Interviewer: Which surface of the target does this antibody Fv cover?

Designer: A largely helical patch and an adjoining loop on a polymerase nucleotidyl transferase domain-containing protein from Cytophagales. All structures and binding effects here are computed predictions, not measurements.

Interviewer: The target sequence is: MEATINPAIEPIVREFKTALQAMYGDRLREVILYGSYARGDYDDESDIDLMVVLSDEKVNTIGEVWKMGDLTTGLLFDYGKVISVLPVAASRFTTSYMPVYQNARREGIML

The starting antibody, numbered sequentially along each chain, is: VH: QVQLVQSGAEVKKPGSSVKVSCKASGGNFKFSAFNWVRQAPGQGLEWMGGIFPFNGDANYAQKFQGRVTITADKSTSTAYMELSSLRSEDTAVYYCARIEFSSGSSGSYSEVWGQGTTVTVSS VL: QSVLTQPPSASGTPGQRVTISCSGSSSKIGSSSINWYQQLPGTAPKLLIYDNNKRASGVPDRFSGSKSGTSASLAISGLQSEDEADYYCAASLGTLYSYVFGGGIKLTVL

Folding the sequences together gives this model.
Amino acid sequence: MEATINPAIEPIVREFKTALQAMYGDRLREVILYGSYARGDYDDESDIDLMVVLSDEKVNTIGEVWKMGDLTTGLLFDYGKVISVLPVAASRFTTSYMPVYQNARREGIML
Amino acid sequence: QVQLVQSGAEVKKPGSSVKVSCKASGGNFKFSAFNWVRQAPGQGLEWMGGIFPFNGDANYAQKFQGRVTITADKSTSTAYMELSSLRSEDTAVYYCARIEFSSGSSGSYSEVWGQGTTVTVSS
Amino acid sequence: QSVLTQPPSASGTPGQRVTISCSGSSSKIGSSSINWYQQLPGTAPKLLIYDNNKRASGVPDRFSGSKSGTSASLAISGLQSEDEADYYCAASLGTLYSYVFGGGIKLTVL
Repeated sequence: MEATINPAIEPIVREFKTALQAMYGDRLREVILYGSYARGDYDDESDIDLMVVLSDEKVNTIGEVWKMGDLTTGLLFDYGKVISVLPVAASRFTTSYMPVYQNARREGIML
Repeated sequence: QVQLVQSGAEVKKPGSSVKVSCKASGGNFKFSAFNWVRQAPGQGLEWMGGIFPFNGDANYAQKFQGRVTITADKSTSTAYMELSSLRSEDTAVYYCARIEFSSGSSGSYSEVWGQGTTVTVSS
Repeated sequence: QSVLTQPPSASGTPGQRVTISCSGSSSKIGSSSINWYQQLPGTAPKLLIYDNNKRASGVPDRFSGSKSGTSASLAISGLQSEDEADYYCAASLGTLYSYVFGGGIKLTVL
């Protein structure tokens, strides 16, 4: 819990989480920064990888990405950074052995 | 410091409309949630509706569906509630409330209420 | 109707612990985040508890919230005369801009 967020993306990820808190209310369990920005091996072309953990028993991934589309597009225009979102049910995030979830649990920075 | 200032008291005739404003200062207006709650004399709090200014998405209590319109103007940081076809039962204090998560390290949840706007409907 | 139910009144003496309840359908209470509000006469409501059990900034630690099954509770320990007020529960309906309020309860401090 001593992870440091790159100052260049910190305002972007803070605004993203703030908007999701309003949009999802009590459904929003966690927003997790993962991938290169969490590991520290990013470059100028790296996406900001954000996992959105929801309390829903089942998550329609395509539907939730669509719902976030105006937000991610707006942040792209405001900051020039691509945000790649991965919505997931909390139960799947906790229990799945898929590498993306294992890596997020190990290396992710909770926002 | 986040503050909300509502428009002044109004006296209205039955059948007319009222539009109450709620001007916000501080914080991040477009990513805040705004809720409208009324309270008739001697009665409890009643949620009317709310809005997310970023995209204009609004939700309304079923009781007010068709009579209430809630909007937000990002350029002036002002939320509005308009109630039409007024009746004597609509006499109440109308509150706006702002909810947001602050960007500071210590403060995550913030909820601020306006001072209230008294609307009196009488013939 | 989707209603949060609170008793109309409660009372206690200074120093006492009182518990104020809020009940509704299992789907509303069990799946919703519950807030608690204090309202002094002639003033706007003040948030005490959000997200079931989290105390708002500046609220004394003698106020606590909990949720179990179809019921939510606000507990006030070490009751003081300034705690005399109306108390409301509210349930979040999936966003921070959709809510329902309970009918409120008048707490009298004797």

Each step is compared with the parent sequence, the best so far. What does light-chain T95L do?

Designer: It ranks lower. In CDR-L3, T95 only grazes target A22 through G25, where the helix runs into the loop. The leucine variant has no reliable pose, so the cause is unclear.

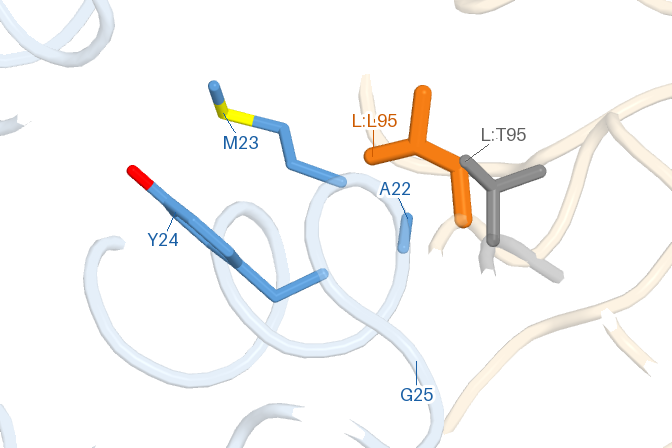
Light-chain T95L beside target A22 through G25, with the old side chain gray, the new one orange and target residues blue. Here and below, any dashes link polar atoms that lie close in one sampled model; the description keeps to bonds found in a majority of the models.

Interviewer: And heavy-chain F54L?

Designer: Computed binding goes down. F54 in CDR-H2 rests against helical target residues D70 and L71. Leucine's contacts are uncertain, but it may cover them less well than a broad ring.

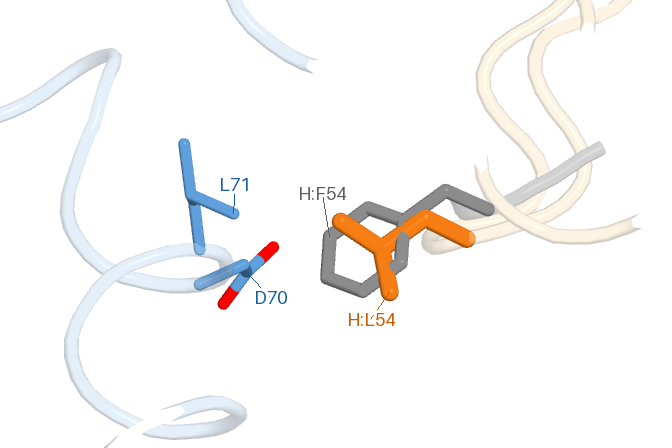
Heavy-chain F54L with target D70 and L71.

Interviewer: What about heavy-chain F52W with light-chain L96M?

Designer: The pair is predicted to be damaging. F52 in CDR-H2 covers target A19, A22 and M23, while L96 in CDR-L3 lies against Q21, A22 and G25. A larger ring or a more flexible side chain could spoil that fit, but the variant cannot be placed reliably and neither change is isolated.

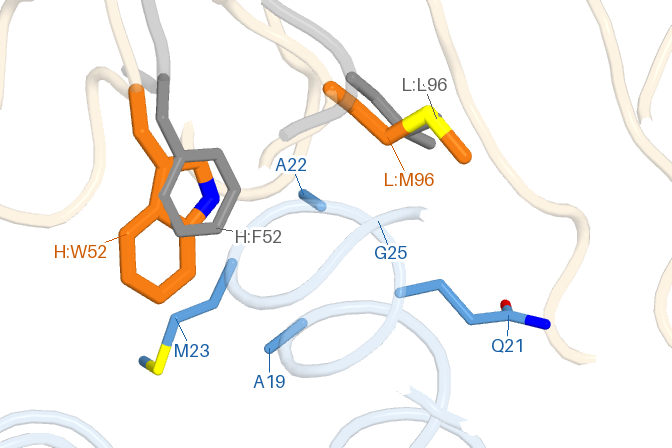
Heavy-chain F52W and light-chain L96M with target A19, Q21, A22, M23 and G25.

Interviewer: How does light-chain Y97T fare?

Designer: It is predicted to be deleterious. Y97 in CDR-L3 only brushes target A22, which does little to explain the loss.

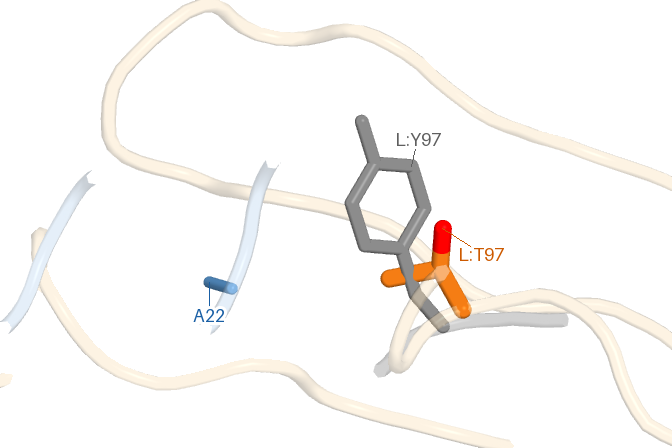
Light-chain Y97T near target A22, overlaid on the earlier pose.

Interviewer: And heavy-chain F52Y together with F101L?

Designer: They rank lower, with no dependable pose. Tyrosine brings a hydroxyl to the nonpolar patch under F52, and leucine replaces the CDR-H3 ring lying against target Q21. Either could be responsible.

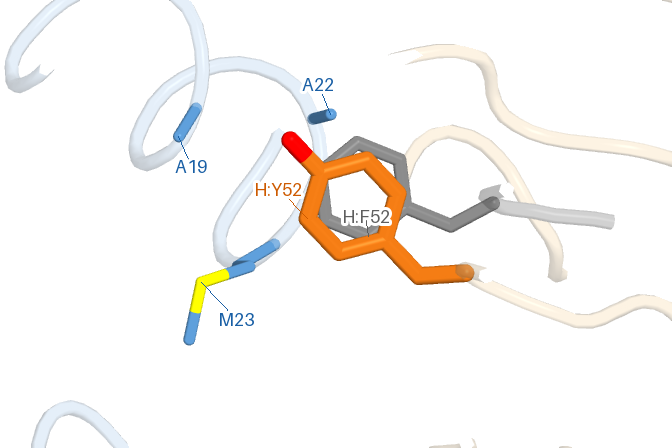
Heavy-chain F52Y with target A19, A22 and M23.

Interviewer: What happens with heavy-chain K30T?

Designer: Computed binding goes down. K30 in CDR-H1 just reaches target D78. Threonine may forfeit a weak charge attraction, though its placement is uncertain.

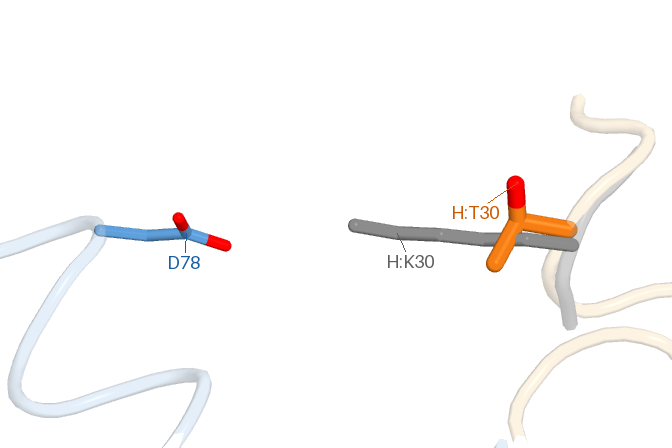
Heavy-chain K30T near target D78, overlaid on the earlier pose.

Interviewer: What about light-chain Y97H?

Designer: This ranks lower and yields no clear pose. Neither histidine nor threonine substitutes for tyrosine, despite its marginal contact with target A22, so the larger ring may support the antibody's own loops.

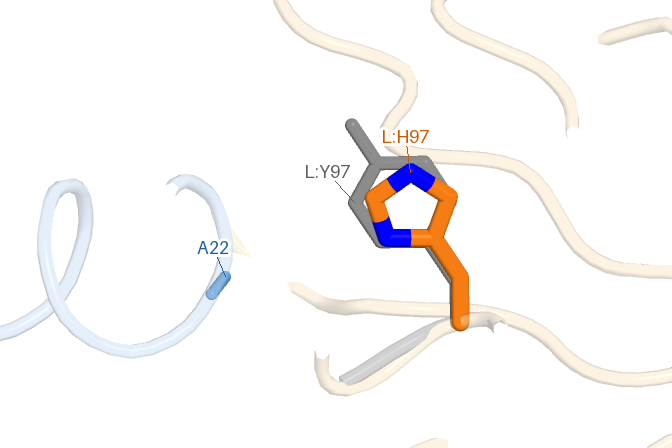
Light-chain Y97H beside target A22.

Interviewer: And heavy-chain K30Y?

Designer: It is predicted to be damaging. Its contacts are unresolved, but tyrosine, like threonine, removes the positive charge near target D78, which could explain both results.

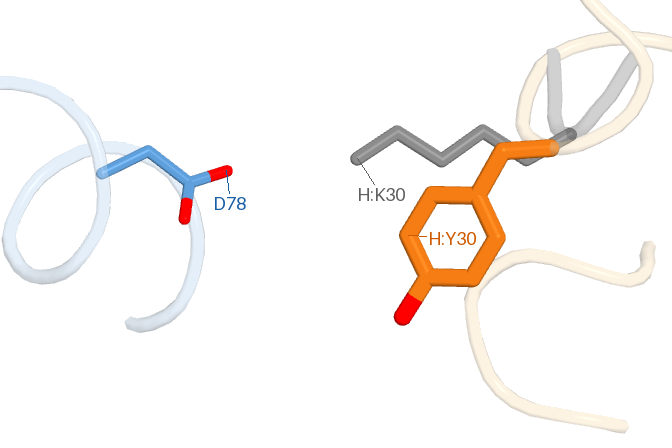
Heavy-chain K30Y beside target D78.

Interviewer: What comes of heavy-chain G107Y with light-chain T95N?

Designer: The pair ranks higher, and both changes enter the parent sequence. G107 in CDR-H3 has no lasting target contact. Tyrosine lies against target K17, L28 and E30 and hydrogen-bonds to the backbone of V31 and L111, while its own backbone bonds to Q21. N95 skims the same residues as threonine. That suggests tyrosine, with its ring and polar tip, drives the gain, but this step does not separate the two.

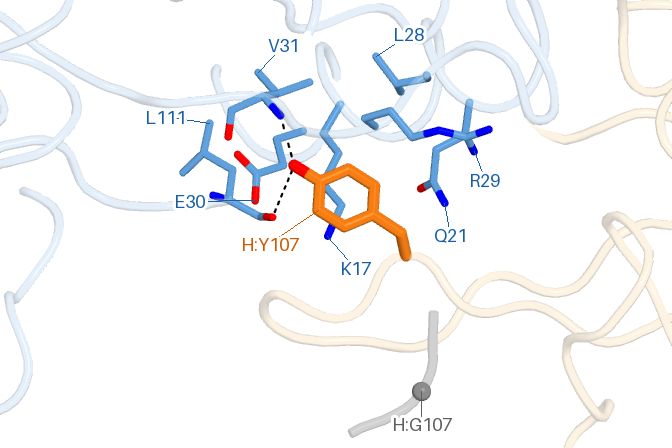
Heavy-chain G107Y with target K17, Q21, L28, E30, V31 and L111, the old binder overlaid on the new pose.

Interviewer: How about light-chain L96P?

Designer: Computed binding goes down sharply. Besides its side-chain packing, L96 shares a backbone hydrogen bond with target A22. Proline lacks an amide hydrogen and restricts the backbone, so it may disrupt both. No trustworthy pose emerges.

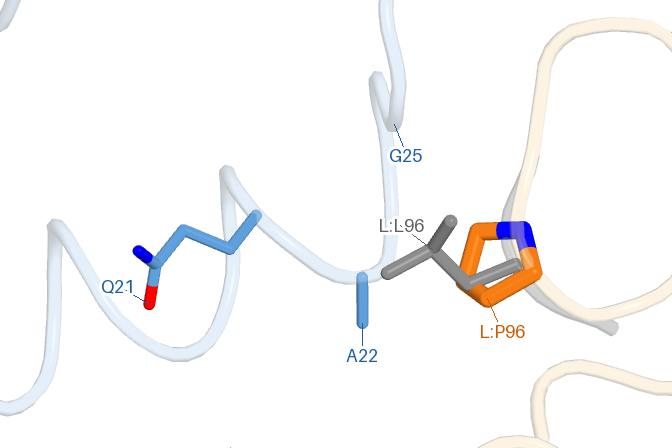
Light-chain L96P with target Q21, A22 and G25.

Interviewer: And heavy-chain A33I?

Designer: It ranks far lower. A33 in CDR-H1 lightly touches target A22. There may be no room for a branched side chain, though the variant's geometry is uncertain.

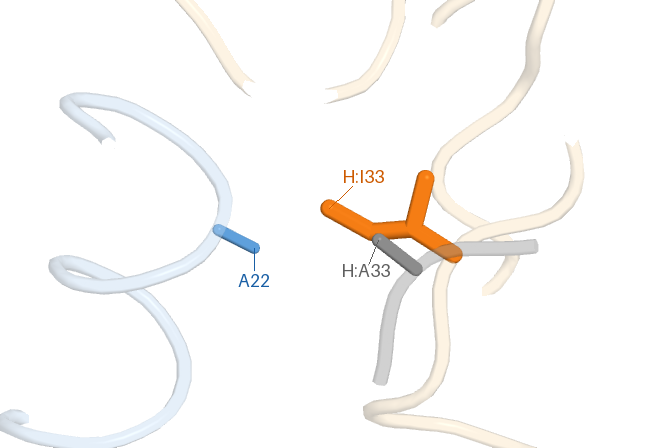
Heavy-chain A33I beside target A22.

Interviewer: What do heavy-chain F31W and F52I do together?

Designer: They are predicted to be strongly deleterious. F31 in CDR-H1 sits against target E15, A19 and L71, and F52 also meets A19. Enlarging one ring while removing the other may upset the fit along the helix, but there is no firm pose, and neither change can be singled out.

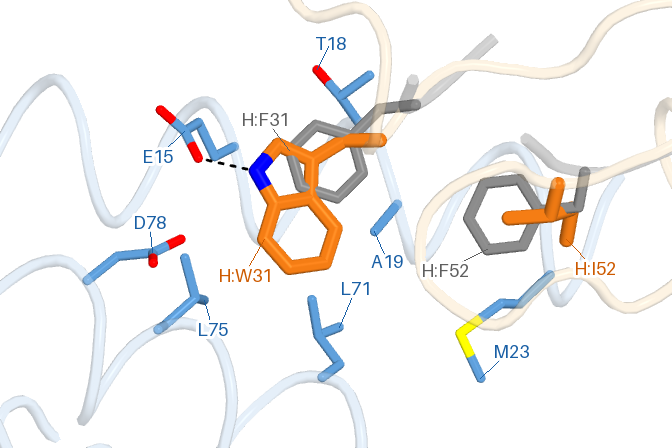
Heavy-chain F31W and F52I with target residues including E15, T18, A19, M23 and L71.

Interviewer: What about heavy-chain F31Y?

Designer: It is predicted to be beneficial and joins the parent sequence. The ring stays against target E15 and A19, trades L71 for T18 in this model, and gains a hydrogen bond to E15. A hydroxyl plausibly suits this spot where a carboxylate borders nonpolar surface. Heavy-chain Y107 also gains a hydrogen bond to target R14.

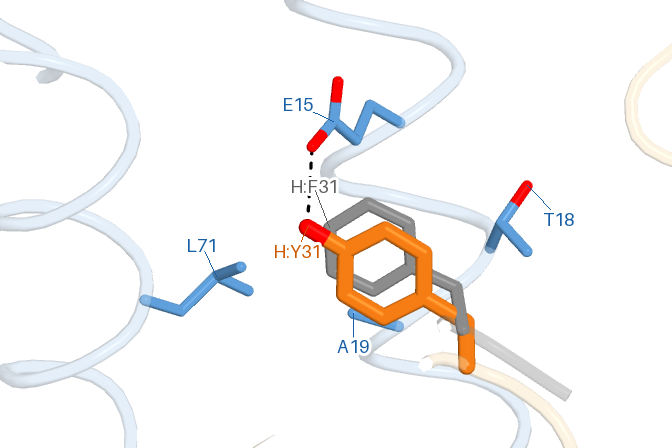
Heavy-chain F31Y with target E15, T18, A19 and L71.

Interviewer: And light-chain N95W?

Designer: That ranks far lower, without a reliable pose. N95 skirts target A22 through G25. Since leucine also loses here, this edge may disfavor bulky hydrophobic side chains.

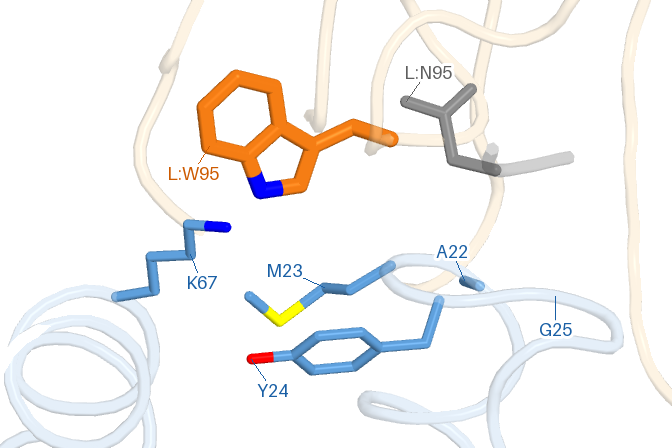
Light-chain N95W with target A22 through G25 and K67.

Interviewer: How does heavy-chain Y31R with S105N fare?

Designer: The combination is predicted to be highly damaging. Arginine could in principle pair with target E15, but it removes the ring that fits E15, T18 and A19. S105 in CDR-H3 merely grazes target R14. Losing the ring seems the likelier cause, although the new contacts are unknown and the changes come together.

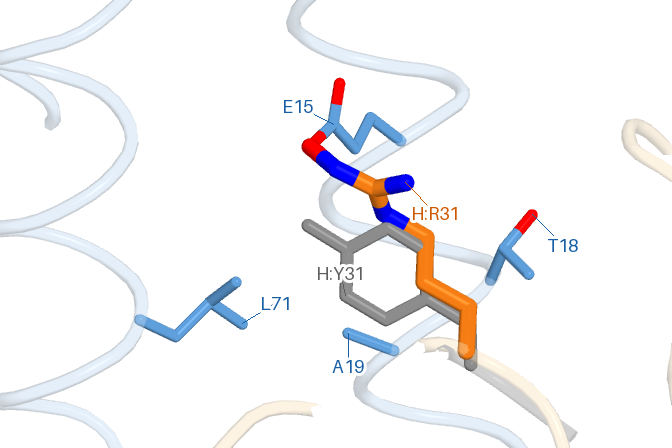
Heavy-chain Y31R with target E15, T18, A19 and L71.

Interviewer: What does heavy-chain F101P do?

Designer: Computed binding goes up greatly, making this the parent sequence. Proline keeps the contact with target Q21 and adds T18. Further along CDR-H3, the backbones of G104, S105 and S106 now hydrogen-bond to target K17, while heavy-chain Y107 loses its bond and packing with target R14. Proline probably favors a loop shape that turns backbone carbonyls toward the lysine.

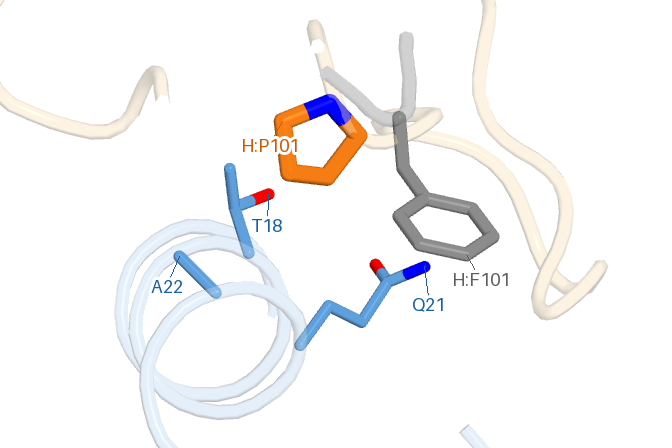
Heavy-chain F101P with target T18, Q21 and A22.

Interviewer: And light-chain D51N?

Designer: It is predicted to be neutral and is not kept. D51 in CDR-L2 hardly meets target D26, whereas asparagine settles against it. Removing a like charge may allow the closer approach, but extra contact need not improve a design.

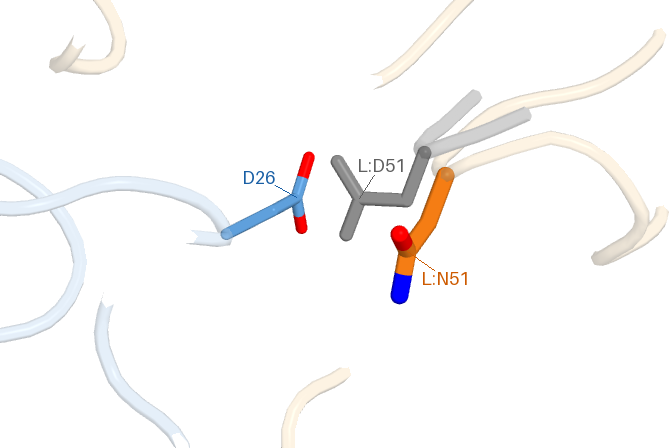
Light-chain D51N beside target D26.

Interviewer: Which design ranks highest overall?

Designer: The one carrying heavy-chain F31Y, F101P and G107Y with light-chain T95N. It ranks far higher than the start and has a confidently predicted interface.

Its sequence is: VH: QVQLVQSGAEVKKPGSSVKVSCKASGGNFKYSAFNWVRQAPGQGLEWMGGIFPFNGDANYAQKFQGRVTITADKSTSTAYMELSSLRSEDTAVYYCARIEPSSGSSYSYSEVWGQGTTVTVSS VL: QSVLTQPPSASGTPGQRVTISCSGSSSKIGSSSINWYQQLPGTAPKLLIYDNNKRASGVPDRFSGSKSGTSASLAISGLQSEDEADYYCAASLGNLYSYVFGGGIKLTVL

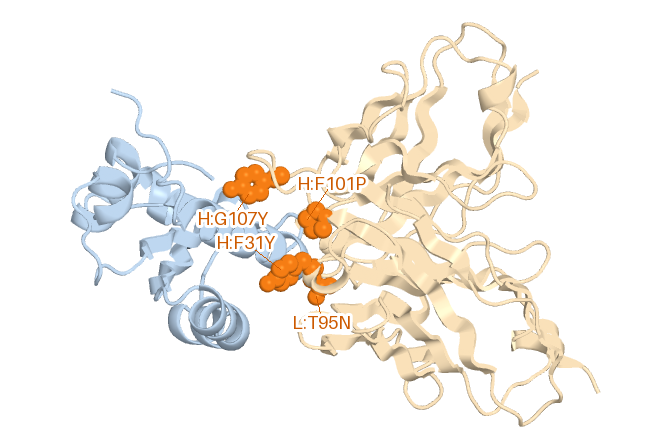
The whole final complex, with the target pale blue, the binder pale orange and side chains that differ from the start as orange spheres.

Interviewer: So what does this target want from a binder?

Designer: The predictions favor aromatic rings along its helices: heavy-chain Y31 bonding to target E15, F52 over A19, A22 and M23, and F54 against D70 and L71. In CDR-H3, they favor proline at 101, a backbone that reaches target K17, and tyrosine at 107 extending to the strand at E30 and V31. Light-chain L96 supplies packing and a backbone bond at target A22.

Around that core, they favor keeping heavy-chain K30 positive and A33 small, light-chain 95 modest in size and polar, and light-chain 97 as tyrosine. They argue most clearly against proline at light-chain 96 and added bulk at heavy-chain 33 or light-chain 95. Every variant replacing heavy-chain F52 also ranks lower, though each carries a second change.